# Nanobody Design Against an Alphaproteobacterial Histidine Kinase

The nanobody covered a largely helical surface and a neighbouring loop on a histidine kinase from Alphaproteobacteria. This surface combined aliphatic side chains with negatively charged glutamates.

Target sequence, possibly a single domain of the kinase: MMKLRVLVIEDEPIIATLLAEVLMELGHVVSGVAATEAEAILAVSRCRPDLMIVDARLRQGSGVAAVSDILKDGFIPHVFVSGDRLTRAALSPDAIVLQKPFQEPDLVRAIARALSAAKLRQPA

Starting nanobody: QLQLVESGGGLVQAGGSMRLSCAASGTARPYLVGWHRQAPGKQRELVAKIGRTLIEYDDSVKGRFTISRDNTKNTVYLQMNSLKVEDTAVYYCAALAAFSGRFDYWGQGTQVTVSS

The predicted pose of the binder on its target:
């Protein structure tokens, strides 16, 4: 698996910590952890990641809205994490979504799907 | 698909030491294990937790308690030194074995009584 710089957008500290630990064990680098839309946008402006893992719903804002804003400056592969079926239904049919609760293999497969979808979306 | 069994509790004099064990069995290894305690009339509180790289302690036990893991035995330990009467509680082992944001599996608890 290729080494990626990953931005985690998640406001639940336990989940954010677990994502960071698992991503590093998989050989990736966690470029930041953002708990809000504003923090996410700032983190990307400082270091544009290879991948984002994004909780679709944040206590103060929306991970979907944050991603929409970030993508205005260029596409970045991303995976949404959702505990809510309504949030999943509001996403585009092409969105890569992990439903909570999930396991590490689910995360690995979602990352692979997001990277593959990015290649099809972008001409070489 | 995870069962947790605590052991090692009992009666100890203040200033003494005790080691608690949390043996895990089942089909999944936990991402995070926490030791919690509940004194009579008090809310359950997290005192120590251990992840793959994370180790954290509540301030009330820092320097006195040590959490560790033996992956060959699927067991997490809580070494408790310099015990105080206020450490008296039922101690629970709990595990998070999915990306859920909460401890999903709990042991039955083991009583620790510290006498003066």
């Amino acid at each position: 698996m290729m080494k990626l710089r990953v931005l985690v957008i998640e406001d639940e500290p336990i989940i954010a910590t677990l994502l960071a630990e698992v991503l590093m064990e998989l050989g990736h680098v966690v470029s930041g952890v953002a708990a809000t839309e504003a923090e996410a946008i700032l983190a990307v402006s400082r270091c544009r990641p290879d991948l984002m893992i994004v909780d679709a719903r944040l206590r103060q804002g929306s991970g979907v809205a944050a991603v929409s804003d970030i993508l205005k400056d260029g596409f970045i592969p991303h995976v949404f994490v959702s505990g809510d079926r309504l949030t999943r239904a509001a996403l585009s049919p092409d969105a890569i979504v992990l439903q909570k609760p999930f396991q590490e293999p689910d995360l690995v497969r979602a990352i692979a799907r997001a990277l593959s979808a990015a290649k099809l979306r972008q001409p070489a | 698909q995870l069962q947790l069994v605590e052991s090692g509790g009992g009666l100890v004099q203040a200033g003494g030491s005790m080691r608690l064990s949390c043996a895990a069995s089942g089909t999944a290894r936990p991402y995070l294990v926490g030791w919690h305690r509940q004194a009579p009339g008090k809310q359950r509180e997290l005192v120590a937790k251990i992840g793959r790289t994370l180790i954290e302690y509540d301030d009330s036990v820092k320097g006195r308690f040590t959490i560790s893991r033996d992956n060959t035995k699927n067991t997490v330990y809580l070494q408790m030194n310099s015990l105080k009467v206020e450490d008296t509680a039922v101690y629970y082992c709990a595990a998070l074995a999915a990306f859920s944001g909460r401890f999903d599996y709990w042991g039955q608890g083991t009583q620790v009584t510290v006498s003066s």

Residues were numbered sequentially along each chain, without an antibody numbering scheme. All structures and outcomes were computed, and none was measured.

At the start, the binder's Tyr31 (CDR1), Leu96 and Phe99 (both CDR3) gathered around target Leu18. Its CDR2 hydrogen-bonded to target Glu21, and the backbone of Phe99 paired with that of target Phe102. Each replacement was made in the best design so far, called the parent sequence.

Round 1. Isoleucine in place of Gly101 was predicted to be roughly neutral for affinity. This CDR3 glycine had only grazed target Glu12, Ile14 and Ile15, whereas isoleucine rested against Glu12 and Ile15. The added contact brought no clear advantage, and glycine was kept.

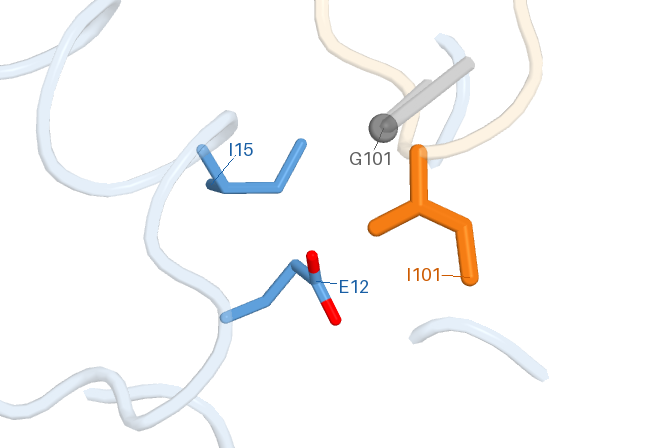
Isoleucine (orange) in place of Gly101 (gray), with target Glu12 and Ile15 in blue. Throughout, dashed lines are the polar contacts of just the one model drawn; the description keeps to bonds found in a majority of the models.

Round 2. With threonine in place of Ala97, predicted affinity was gained. Either residue hydrogen-bonded from the CDR3 backbone to target Gln103, so the contacts did not explain the gain. Thr97 entered the parent sequence.

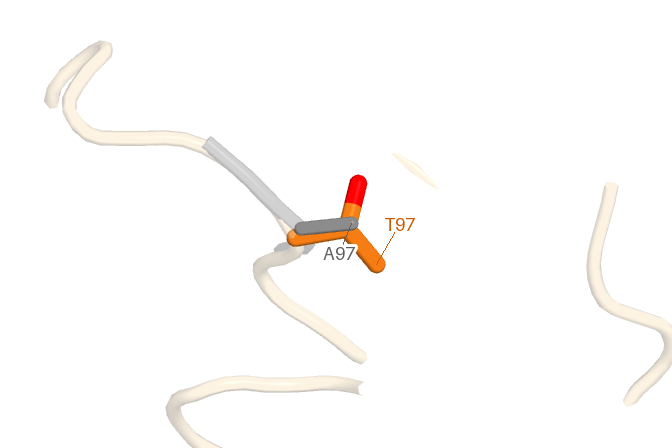
Threonine in place of Ala97, with no target residue near enough to show.

Round 3. Modelled binding with arginine in place of Leu96 worsened greatly. The CDR3 leucine had lain against target Leu18, but the variant could not be placed reliably on the target. A long, charged side chain was probably ill suited to this nonpolar patch, and leucine stayed.

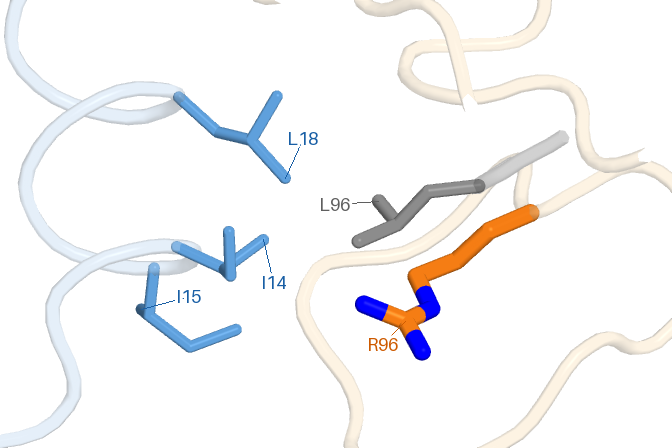
Arginine in place of Leu96, with target Ile14, Ile15 and Leu18.

Round 4. Once serine stood in place of Gly51, expected affinity was higher. Glycine had scarcely reached target Glu21, whereas serine hydrogen-bonded to it from CDR2, a small hydroxyl being a natural partner for a carboxylate. Elsewhere, binder Arg29 gained salt bridges to target Glu25 and Glu104, although binder Tyr31 lost its hydrogen bond to target Gln103. The benefit may have included this wider rearrangement, and Ser51 was carried forward.

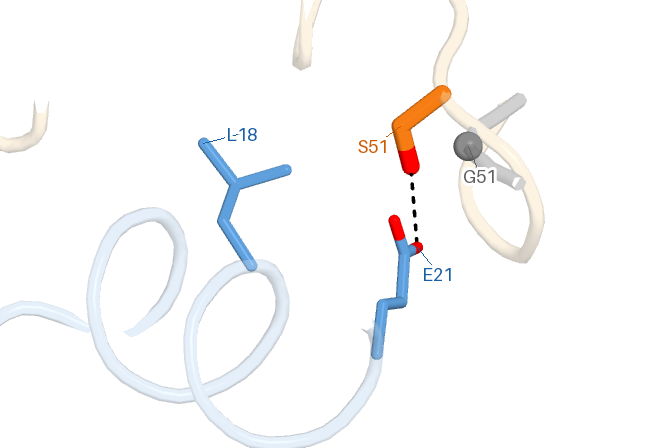
Serine in place of Gly51, with target Leu18 and Glu21.

Round 5. For isoleucine in place of Pro30, computed affinity was improved. Neither CDR1 residue made lasting contact with the target, so the cause may have been indirect, perhaps a release of proline's constraint on the loop. Ile30 joined the parent sequence.

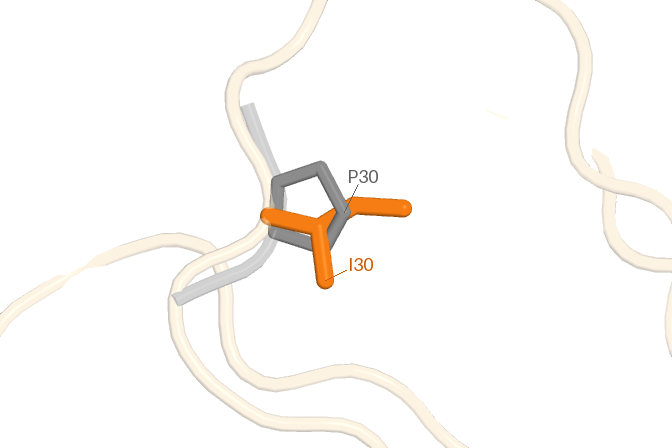
Isoleucine in place of Pro30, with no target residue near enough to show.

Round 6. With arginine in place of Ser51, the complex was predicted to form far less readily. Arginine lay against target Leu18 and Glu21 and made a salt bridge to Glu25, but gave up the hydrogen bond to Glu21. Binder Arg29 lost its own bridge to Glu25, and binder Tyr31 and Leu32 lost packing against target Val22 and Leu18, respectively. The larger residue apparently disturbed its neighbours, and serine remained.

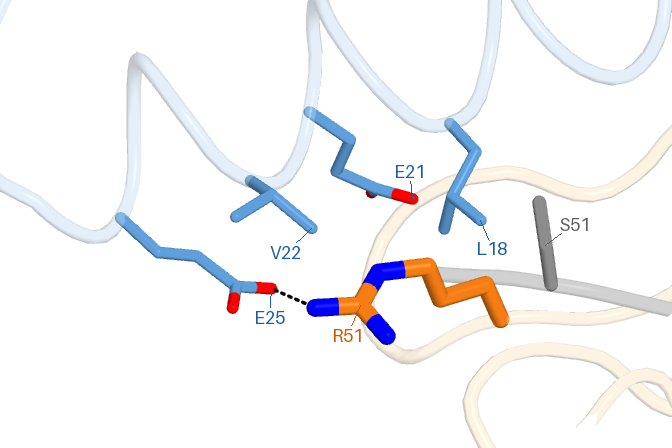
Arginine in place of Ser51, with target Leu18, Glu21, Val22 and Glu25.

Round 7. Serine in place of Gly101 had little effect on predicted affinity. Glycine had skimmed target Ile15, and serine only brushed Ile15 and Glu12, finding no hydrogen bond across the interface. The parent sequence stood.

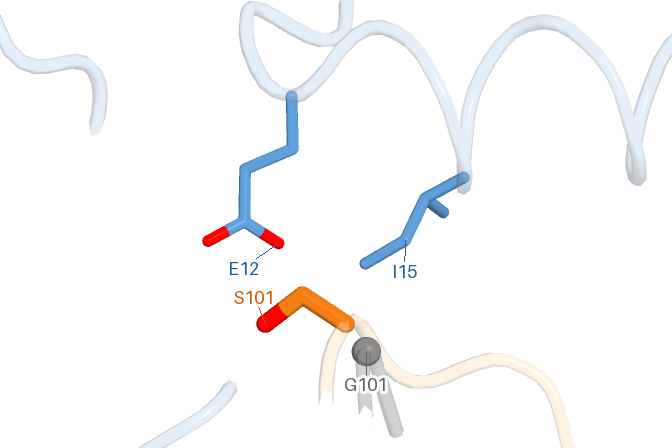
Serine in place of Gly101, with target Glu12 and Ile15.

Round 8. With tyrosine in place of Ser51, much predicted affinity was lost. The ring pressed against target Leu18 and Glu21, while hydrogen bonds to Glu21 disappeared from binder positions 51, 52 and 53. Tyrosine also carried a hydroxyl, but its bulk probably kept CDR2 from closing around the glutamate. It was not adopted.

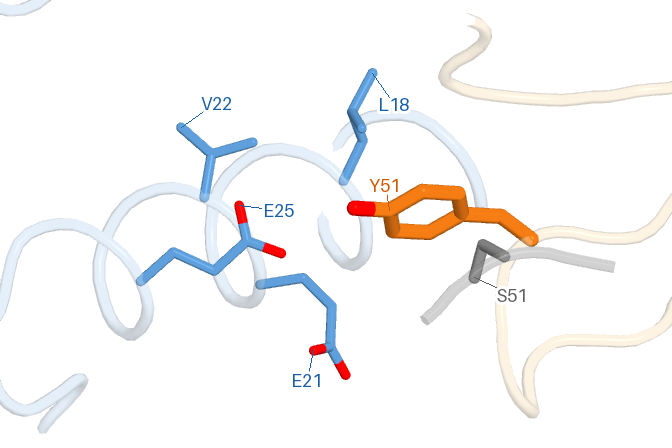
Tyrosine in place of Ser51, with target Leu18, Glu21, Val22 and Glu25.

Round 9. Modelled binding with valine in place of Thr53 worsened sharply. Threonine had hydrogen-bonded to target Glu21 through both backbone and side chain, whereas valine merely rested against it. Because the residues were nearly alike in shape, the comparison pointed to the hydroxyl as the important feature. Threonine was retained.

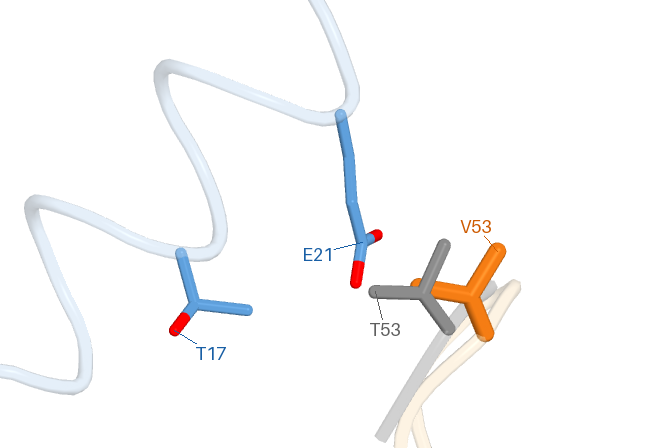
Valine in place of Thr53, with target Thr17 and Glu21.

Round 10. Once tryptophan stood in place of Tyr31, expected affinity was much lower. Tryptophan kept the packing against target Leu18 and Val22 and extended it to Glu25 and Glu104, but lacked tyrosine's hydrogen bond to the Glu104 backbone. Binder Thr97 also lost its bond to target Gln103. Broader contact apparently could not compensate, and tyrosine stayed.

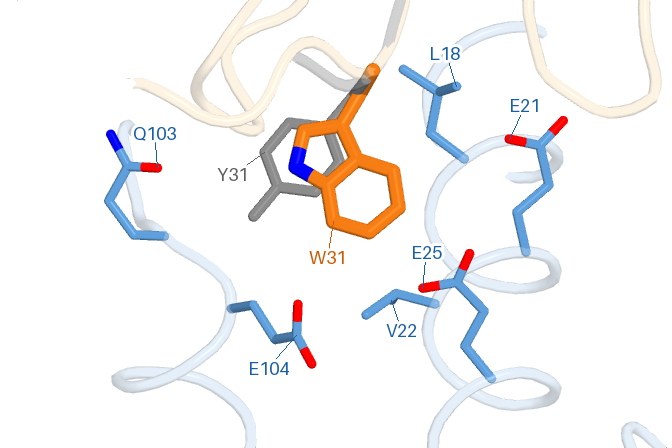
Tryptophan in place of Tyr31, with target Leu18, Glu21, Val22, Glu25, Gln103 and Glu104.

Round 11. For alanine in place of Tyr31, computed affinity was severely compromised. Alanine reached only target Leu18, and the hydrogen bonds lost with tryptophan were again missing. Together, these rounds suggested that the site needed both the ring and the hydroxyl of tyrosine, which was kept.

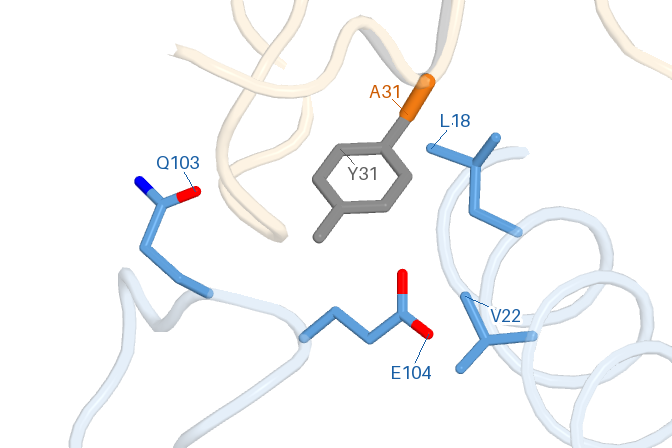
Alanine in place of Tyr31, with target Leu18, Val22, Gln103 and Glu104.

Round 12. With glutamine in place of Thr97, the complex was predicted to form much less readily. The backbone bond to target Gln103 survived, while binder Arg52 lost its backbone bond to target Glu21 and settled against Glu25. The longer side chain may have shifted the binder, although its own contacts offered no explanation. Threonine remained.

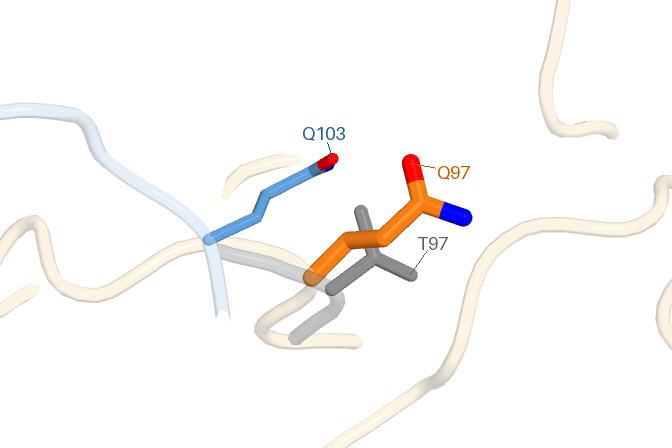
Glutamine in place of Thr97, with target Gln103.

Round 13. Arginine in place of Leu54 reduced predicted affinity. The CDR2 leucine had lightly touched target Ile14, Thr17 and Glu21. Arginine leaned on Thr17 but formed no salt bridge, possibly leaving its charge without a partner, and it was set aside.

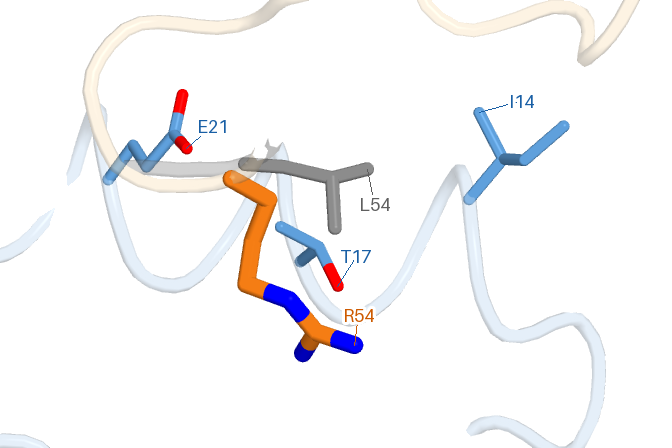
Arginine in place of Leu54, with target Ile14, Thr17 and Glu21.

Round 14. With arginine in place of Ser100, predicted affinity was lost. A glancing contact between this CDR3 position and target Pro101 became a firm one, while binder Leu32 parted from target Leu18. Proline offered the new charge no complement, which may have contributed. Serine was kept.

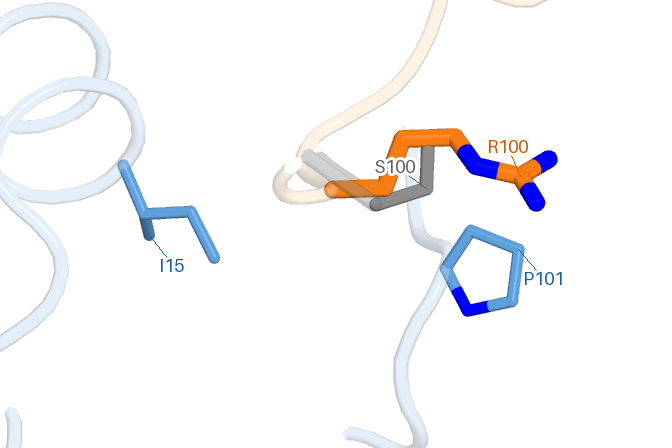
Arginine in place of Ser100, with target Ile15 and Pro101.

Round 15. Modelled binding with valine in place of Gly101 held about level. Valine lay against target Glu12 and Ile15, where glycine had hardly reached Ile15. As with isoleucine, extra packing here seemed to matter little, and the parent sequence was unchanged.

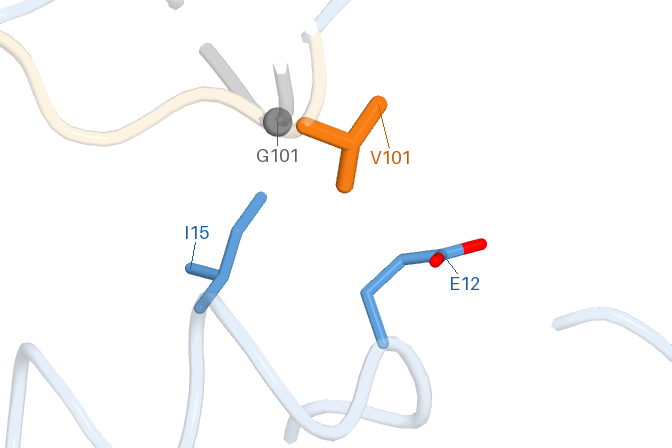
Valine in place of Gly101, with target Glu12 and Ile15.

Round 16. Once phenylalanine stood in place of Lys49, expected affinity was far lower. Both CDR2 residues packed against target Ile14, so the contacts left the loss unexplained. A rigid ring may have fitted poorly where a flexible chain had sat, and lysine stayed.

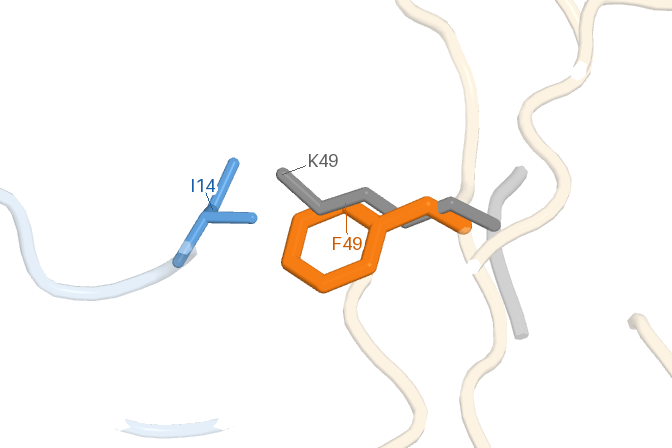
Phenylalanine in place of Lys49, with target Ile14.

Round 17. For isoleucine in place of Leu96, computed affinity was essentially unaltered. Leucine's packing against target Leu18 gave way to faint contact with Ile14 and Leu18. Beside the arginine result, this suggested that nonpolar character mattered more than exact shape. Leucine was retained.

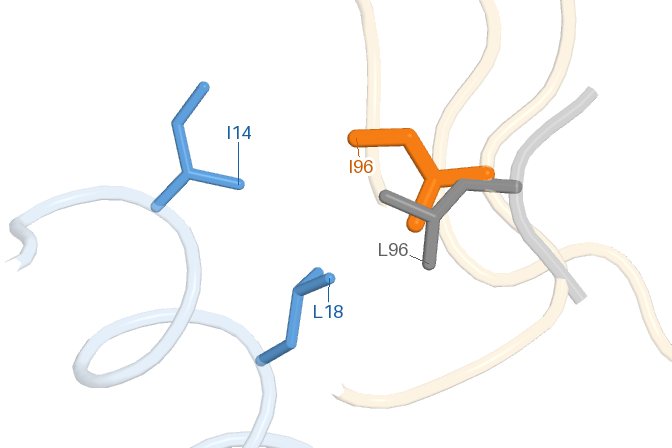
Isoleucine in place of Leu96, with target Ile14 and Leu18.

Round 18. With valine in place of Lys49, the complex was predicted to form about as readily. Valine made no persistent contact, and binder Leu54 took up the packing against target Ile14. Lysine was kept, but its charge appeared dispensable, making bulk the likelier difficulty with phenylalanine.

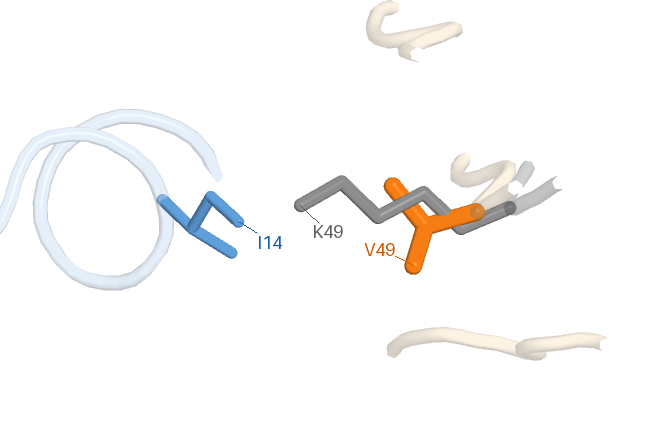
Valine in place of Lys49, with target Ile14.

The best design carried isoleucine in place of Pro30, serine in place of Gly51 and threonine in place of Ala97. Its interface was modelled with confidence, and its predicted binding was far better than that of the starting nanobody.

Final nanobody: QLQLVESGGGLVQAGGSMRLSCAASGTARIYLVGWHRQAPGKQRELVAKISRTLIEYDDSVKGRFTISRDNTKNTVYLQMNSLKVEDTAVYYCAALTAFSGRFDYWGQGTQVTVSS

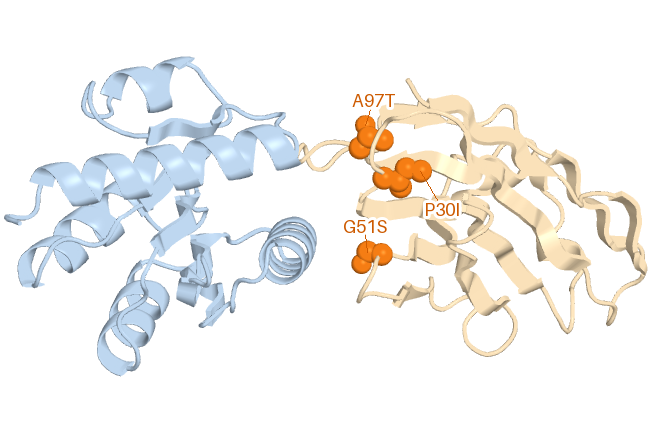
The final complex, with the target pale blue, the binder pale orange and the side chains that differ from the start as orange spheres.

The predictions favored a binder that surrounded target Glu21 with hydrogen-bond donors: small hydroxyl side chains at 51 and 53, aided by the backbone of Arg52. They also favored nonpolar cover for target Leu18, supplied by binder Tyr31, Leu32, an aliphatic residue at 96, and Phe99. Binder Tyr31, Thr97 and Phe99 hydrogen-bonded to the target stretch from Phe102 to Glu104, and binder Arg29 paired with target Glu25 and Glu104. Arg29, Leu32, Arg52 and Phe99 were never replaced, so their roles rested on modelled contacts alone.

Isoleucine at binder position 30 and threonine at 97 were preferred without adding contacts, while 101 tolerated every residue tried and 49 accepted valine. The predictions disfavored bulky residues at 51, phenylalanine at 49, glutamine at 97, and loss of the hydroxyl-bearing residues at 31 and 53. Despite the target's acidic surface, arginine lowered predicted affinity wherever it was introduced, at 51, 54, 96 and 100.